A lysine on one of the target's helices stood out at the binding site, held by acidic side chains from a nanobody's framework while a tyrosine lay against it. The target was a bacterial response regulatory domain-containing protein, and the binder a nanobody (VHH) of 121 residues. All structures and changes in binding described here came from computational prediction, and none was measured in the laboratory.

Target sequence: MEKKQAPLHALVLDADPALSRRVAHSLSEKDYMVVTASSKEEALNMLKAQSIQLAVLGNPTKDGSCFDLLKDFVKTSPLTSLILISDAPGKEIHEKAEGFGILGHVSRSYSPEEIQKLLEKFERINQLL

Starting nanobody sequence: EVQLVESGGGLVQPGGSLRLSCAASGRTDSILAMGWFRQAPGKGRELVASIIFFKGSTYYPDSVEGRFTISRDNAKRMVYLQMNSLRAEDTAVYYCAAIVKGGGKYQYNYWGQGTQVTVSS

Here is the predicted structure of the unmutated complex.
């Protein structure tokens, strides 16, 4: 008899704390255990310290780009699924993120509806792990 | 358990190319990701390429990006490292490694014995 309902852990990173709180709140309502980070260094330390299955990545600084996070996240935690928070055009997201296997992206205006299909995809993938 | 065996190392001139192969055997359906590491004399091990099977994502450090390519033959349970435009600083023992399900943290828990690559004029 197996317990299959262990909570899934998510990390939310954006330099804007209001955006991070909105994303984290919507994930918490879906029973994720959520930690937030406001910098790349903080997020990478969290990845090293605990098992995190999902990362939702916005800008690491007010002038920085979520795309600059991808190499370090794939290096540090290769099995973590990635969703971007970005208003970049779809062509730019495709070009800059395609090789890193992201699930997709949500806008910086963020609403909970945007992430729902991505979470369904994530949960199917996570069952394989 | 998983066994990994590297091949394809050798002596090559600067600017040349080599293709390393890693054959996996045993419980290969439990492999989630594979990577190539190298270790030069007096240095620690350095990840130079990885591929995550369930999402196809790859990673390369800046020192090799654009020159090295990791690829996978799923049917044969083979992973390759194509190394182009080789330089003297690429001289190292190259190891194939795998992340196998059940190892806890996201760590490479199975390793090959290594294959020597020497780039020398």

Residues were numbered sequentially along each chain, not by an antibody scheme. The lysine, target Lys71, formed salt bridges with binder Asp62 and Glu65 and a hydrogen bond with the backbone of binder Tyr60. The nanobody's CDR2 lay across the target loops bearing Pro78 to Thr80 and Gly99 to Gly101, while CDR1 and CDR3 helped cover target Leu79 and Leu129. Each design carried a change to the incumbent, the best design up to that point.

The Ser57→Arg design was predicted to bind the target worse than the starting nanobody. In CDR2, the serine had rested against target Phe100. Arginine also reached target Val74 and Leu82 and hydrogen-bonded to the backbone of Pro78, Thr80 and Phe100. However, binder Lys55 exchanged its bond to the target Thr80 backbone for one to Ser81, and binder Tyr106 lost contacts. The long side chain may have gained its interactions at its neighbours' expense, and it was not kept.

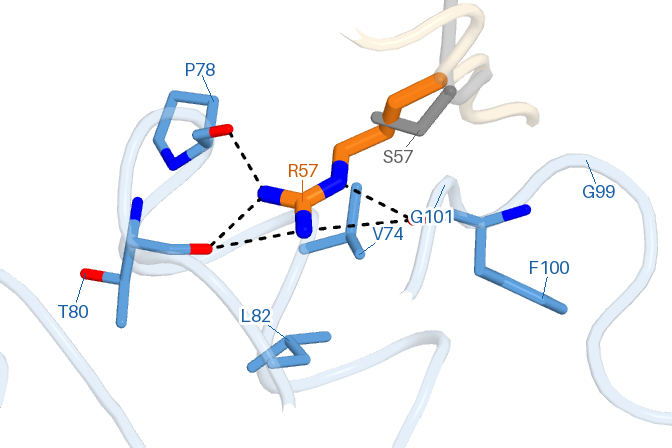
Ser57→Arg, with the old side chain in gray, the new one in orange and target residues, including Pro78, Thr80 and Phe100, in blue. Throughout, dashed lines are the polar contacts of just the one model drawn; the description keeps to bonds found in a majority of the models.

Lys105→Gln was assessed, and the computed verdict was that it mattered little. This CDR3 lysine only grazed target Lys48, and glutamine made no lasting contact. A hydrogen bond from binder Tyr106 to the backbone of target Ile52 also disappeared at no evident cost. The starting design remained the incumbent.

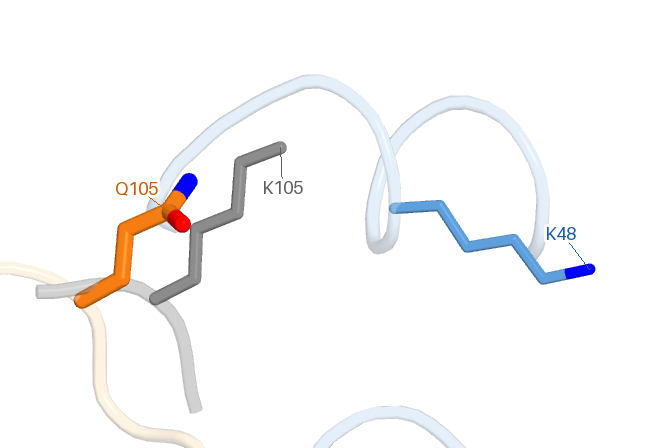
Lys105→Gln beside target Lys48.

Under Phe54→Met, interaction with the target was predicted to be strongly disfavoured. The CDR2 phenylalanine had sat against a hydrophobic cluster of target Leu79, Ile125 and Leu129, and with methionine the nanobody could not be placed reliably. A flexible chain, although also nonpolar, probably made a poor substitute for a broad, rigid ring.

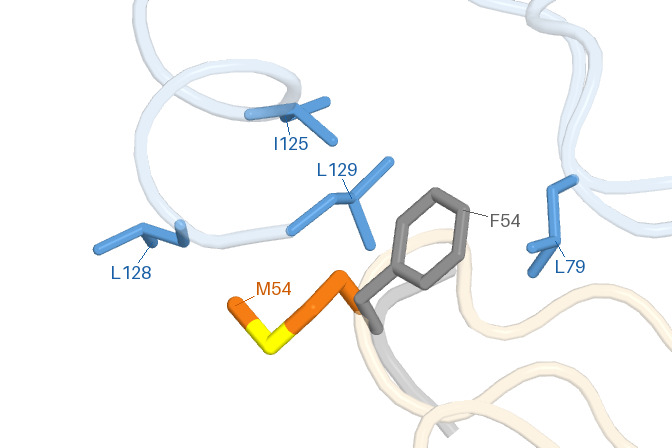
Phe54→Met among target Leu79, Ile125, Leu128 and Leu129.

Gly56→His was expected to strengthen the complex, and this design became the incumbent. Glycine and histidine alike only brushed target Gly99 from this CDR2 position, so the contacts did not explain the gain. Replacing glycine can restrict a loop's flexibility, but such an effect remained conjecture here.

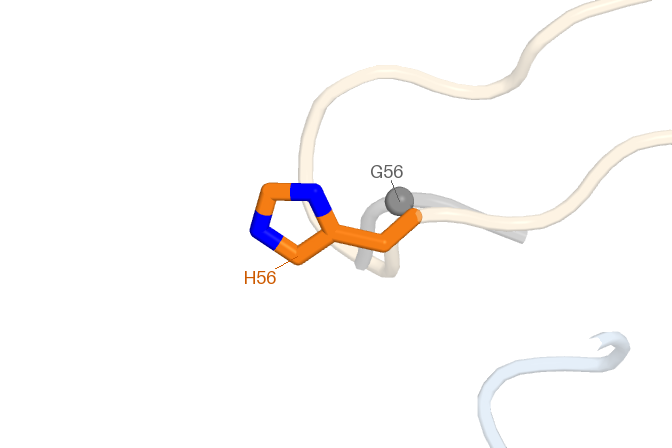
Gly56→His, with no target residue near enough to be drawn.

The Phe54→Tyr design was predicted to bind about as well as the His56 incumbent. Tyrosine preserved the packing against target Leu79, Ile125 and Leu129 and added a hydrogen bond to the Leu79 backbone. The aromatic ring thus appeared to be what counted, with the new bond perhaps only repaying the cost of removing water from the hydroxyl. Phenylalanine was retained.

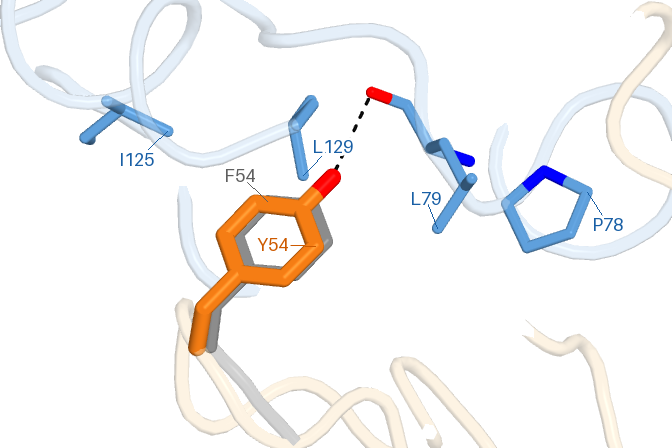
Phe54→Tyr with target Pro78, Leu79, Ile125 and Leu129.

For Lys55→Ser, the computed effect was detrimental. In the incumbent, this CDR2 lysine hydrogen-bonded to the backbone of target Pro78 and Thr80, whereas serine made only a glancing contact with target Gly101. Serine was presumably too short to reach the same carbonyls, and a new bond from binder Ser57 to the target Phe100 backbone did not compensate.

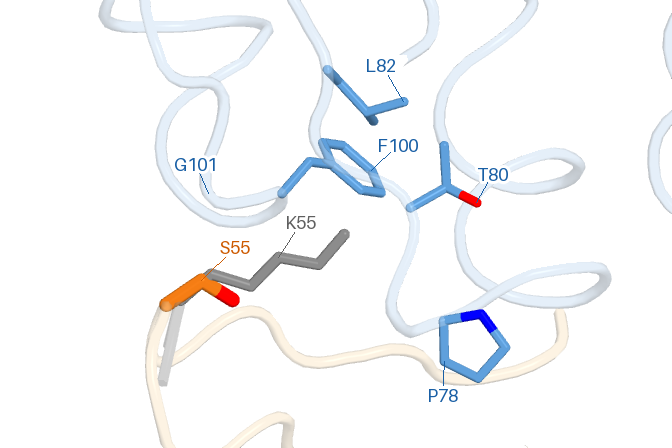
Lys55→Ser near target Pro78, Thr80, Phe100 and Gly101.

With Tyr59→Leu, the modelled interaction was disfavoured. The CDR2 tyrosine had lain against target Lys71 and Lys75. Leucine kept the former, lost the latter and touched target Val74 and Phe100 instead. An aromatic face suits the long aliphatic stems of lysines, and the new hydrophobic contacts apparently could not replace it.

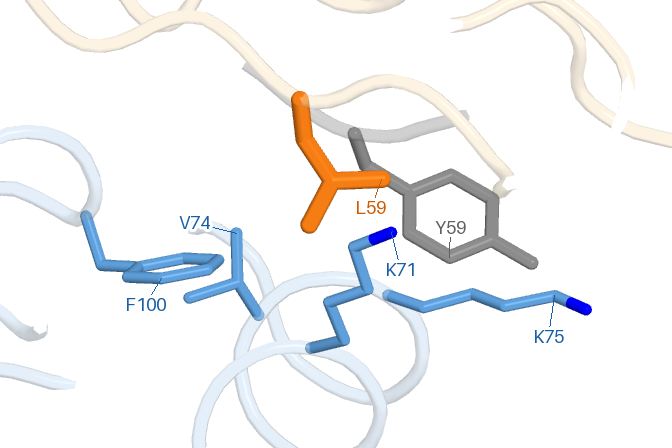
Tyr59→Leu with target Lys71, Val74, Lys75 and Phe100.

Lys101→Leu was expected to weaken the complex. The incumbent's CDR3 lysine both leaned on target Leu129 and hydrogen-bonded to the backbone of Leu128, and leucine preserved only the packing. These residues ended the target chain as modelled, where exposed backbone oxygens may have favoured a positively charged, polar partner.

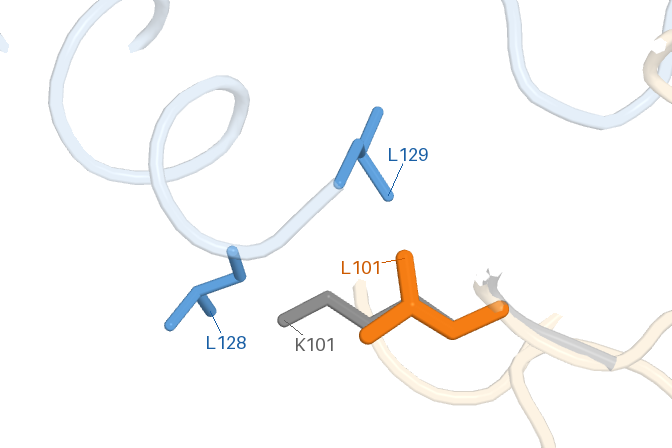
Lys101→Leu beside target Leu128 and Leu129.

The Tyr59→Ala design was predicted to bind far worse, and no dependable arrangement of the complex emerged. A methyl group could offer little of the surface that tyrosine had presented to target Lys71 and Lys75. The milder loss with leucine suggested that nonpolar bulk supplied part of what this position needed.

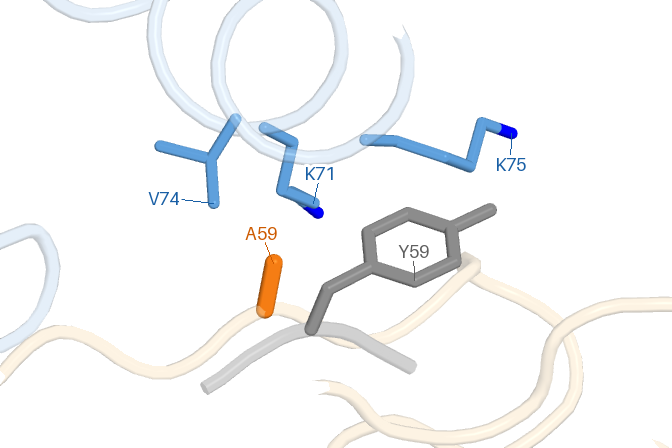
Tyr59→Ala with target Lys71, Val74 and Lys75.

The computed verdict on Lys101→Trp was that it was severely detrimental. Like leucine, tryptophan stayed in contact with target Leu129 but gave up both the positive charge and the bond to the Leu128 backbone. Its rigid bulk may have added to the penalty, although the contacts did not distinguish the two replacements.

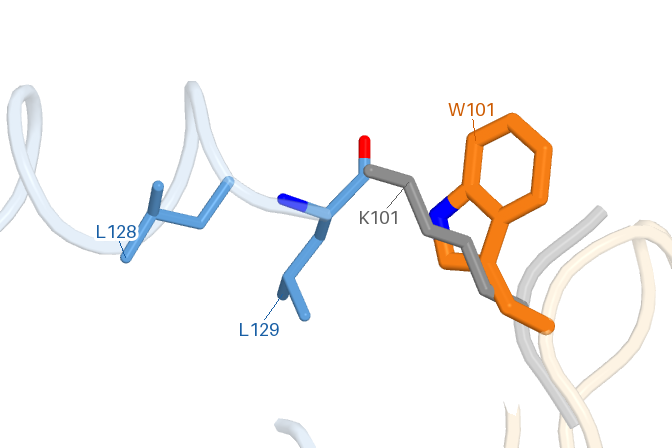
Lys101→Trp next to target Leu128 and Leu129.

Under Ser57→Trp, association was predicted to be heavily disfavoured. Serine had fitted against target Phe100, but the tryptophan design yielded no trustworthy binding geometry. Together with the arginine result, this suggested that the position had little room for a large side chain.

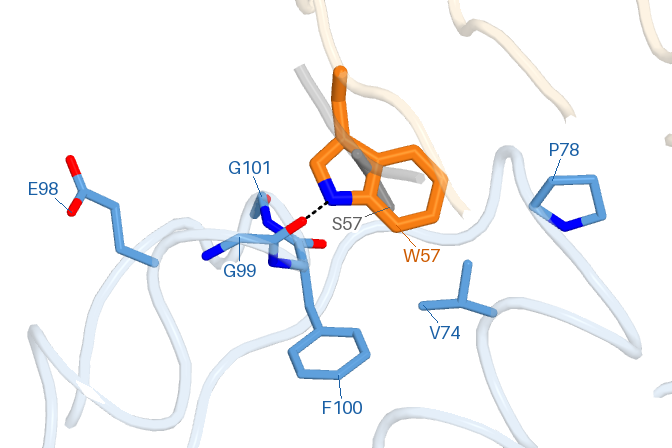
Ser57→Trp amid target Val74, Pro78, Gly99 and Phe100.

Tyr59→Asp was expected to weaken the complex greatly. A carboxylate might seem a natural partner for target Lys71 and Lys75, yet exchanging the ring for one left the nanobody's placement uncertain. The lysines seemed to serve as a packing surface here, and further negative charge may have been unwelcome near binder Asp62 and Glu65. The His56 design remained the incumbent.

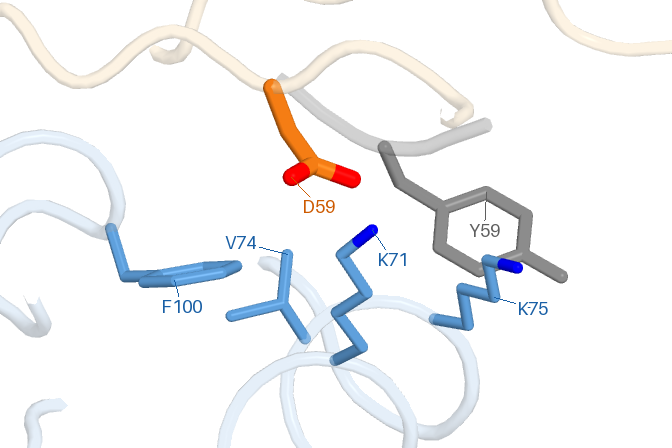
Tyr59→Asp with target Lys71, Val74, Lys75 and Phe100.

The Ile52→Val design was predicted to bind the target better, and the change was carried forward with His56. The CDR2 isoleucine had contacted target Pro78. Valine, one carbon smaller, touched both Pro78 and Leu79, and binder Ile99 in CDR3 also reached Leu79. Trimming the side chain while preserving its branched, nonpolar character may have let the target loop settle closer.

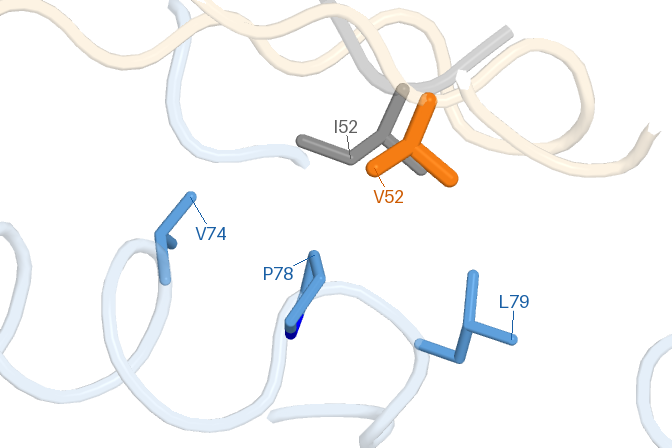
Binder Ile52→Val beside target Val74, Pro78 and Leu79.

Lys55→Tyr was computed to be highly detrimental relative to this new incumbent. Tyrosine hydrogen-bonded to target Ser81 and lay against Ser81 and Ile125, but the lysine's bonds to the Pro78 and Thr80 backbone were lost, as was the contact of binder Ile99 with target Leu79. Since both a small and a large replacement had fared poorly, lysine's slender reach and charged tip seemed to be the useful features.

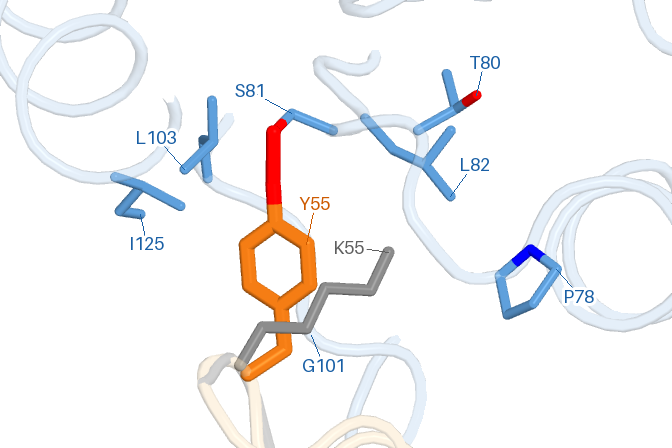
Lys55→Tyr with target Pro78, Thr80, Ser81 and Ile125.

Under Thr58→Tyr, interaction with the target was predicted to be favoured. The main chain of this CDR2 residue kept its hydrogen bond to the main chain of target Gly99, and the tyrosine now also packed against that glycine. Glycine leaves the backbone accessible to a flat ring, which plausibly explained the gain even though binder Ile99 lost touch with target Leu79. Tyr58 joined Val52 and His56 in the incumbent.

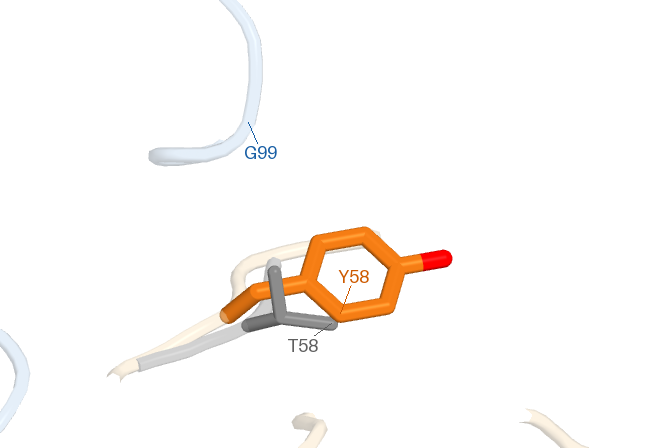
Thr58→Tyr beside target Gly99.

Val100→Thr was expected to leave the strength of the complex essentially unchanged, and it was not adopted. Neither residue made persistent contact with the target from this CDR3 position. The incumbent's hydrogen bonds from binder Lys101 and Lys105 to the backbone of target Leu128 and Lys48, respectively, were lost, which suggested that neither bond was essential in itself.

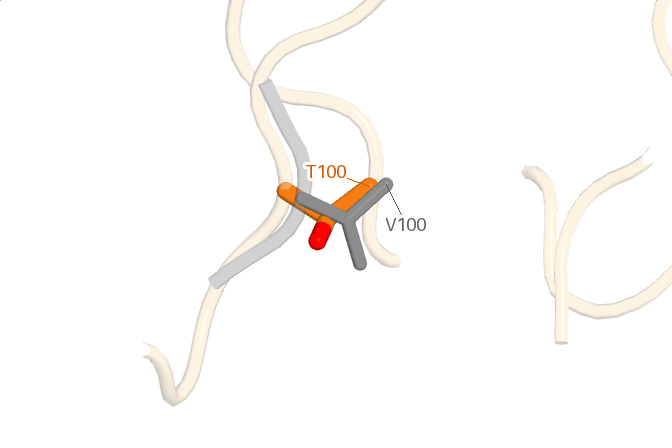
Binder Val100→Thr, with no target residue close enough to be shown.

The Lys101→Arg design was predicted to bind about as well as the incumbent, so lysine stayed. Arginine reproduced both the packing against target Leu129 and the bond to the Leu128 backbone. As that bond had seemed dispensable in the Val100→Thr design, a flexible, positively charged side chain was the likelier feature separating lysine and arginine from leucine and tryptophan.

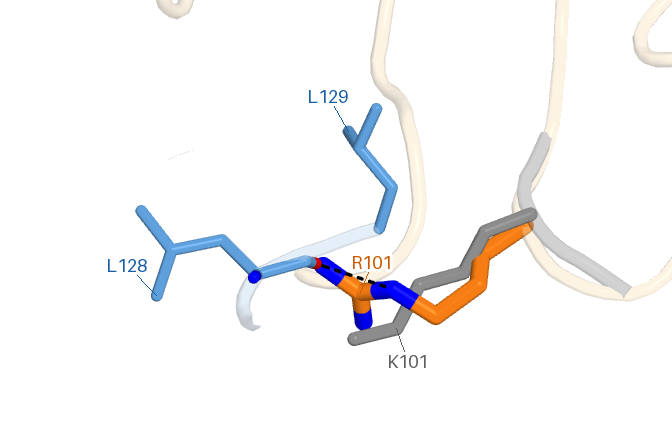
Lys101→Arg beside target Leu128 and Leu129.

For Ser57→Phe, the computed verdict was sharply negative. Phenylalanine extended serine's contact with target Phe100 to Val74 and Gly99, while binder Tyr59 gained target Val74 and binder Ile99 regained target Leu79. However, binder Tyr58 lost both its backbone bond and its packing with target Gly99, and the binder Tyr60 backbone lost its bond to target Lys71. The ring probably wedged the adjoining stretch of nanobody away from the target, and the change was discarded.

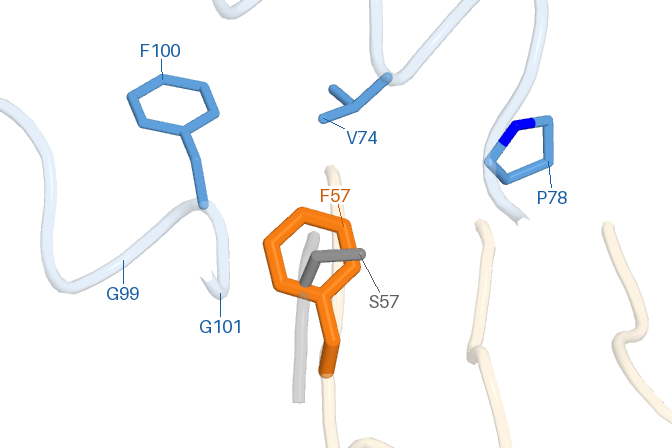
Ser57→Phe among target Val74, Pro78, Gly99 and Phe100.

The best design overall was Ile52→Val + Gly56→His + Thr58→Tyr. It was predicted to bind far better than the starting nanobody, and its interface was modelled with confidence.

Final nanobody sequence: EVQLVESGGGLVQPGGSLRLSCAASGRTDSILAMGWFRQAPGKGRELVASIVFFKHSYYYPDSVEGRFTISRDNAKRMVYLQMNSLRAEDTAVYYCAAIVKGGGKYQYNYWGQGTQVTVSS

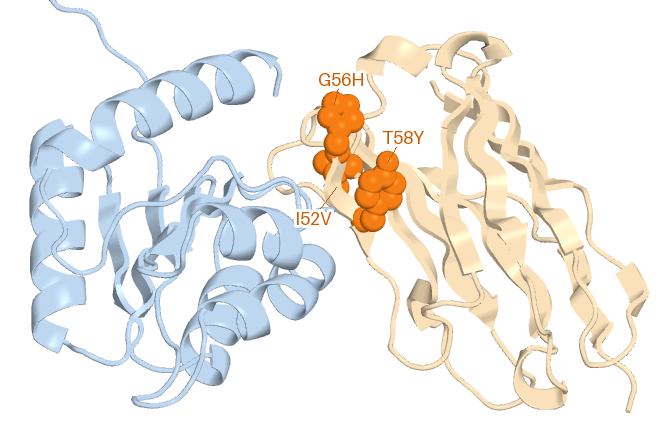
The whole final complex, with the target in pale blue, the binder in pale orange and the side chains that differ from the start as orange spheres.

Taken together, the predictions favoured a binder whose interface was carried by CDR2. They called for an aromatic ring at binder position 54 against target Leu79, Ile125 and Leu129, a lysine at 55 reaching the backbone of target Pro78 and Thr80, a small serine at 57 beside target Phe100, and a tyrosine at 59 across target Lys71 and Lys75. They also preferred valine to isoleucine at 52 against target Pro78, tyrosine at 58 over target Gly99 and, for reasons the contacts left open, histidine at 56. In CDR3, position 101 was best served by lysine or arginine, while 100 and 105 tolerated the polar replacements tried. The framework salt bridges to target Lys71 persisted, but their importance was never tested.

The changes to avoid, by these predictions, were adding bulk at binder position 57, removing the ring at 54 or 59, replacing the lysine at 55 and placing a hydrophobic residue at 101. Additional contacts were a poor guide on their own, and enlarging a side chain in CDR2 was favoured only where the existing hydrogen bonds to the target's loop backbone survived.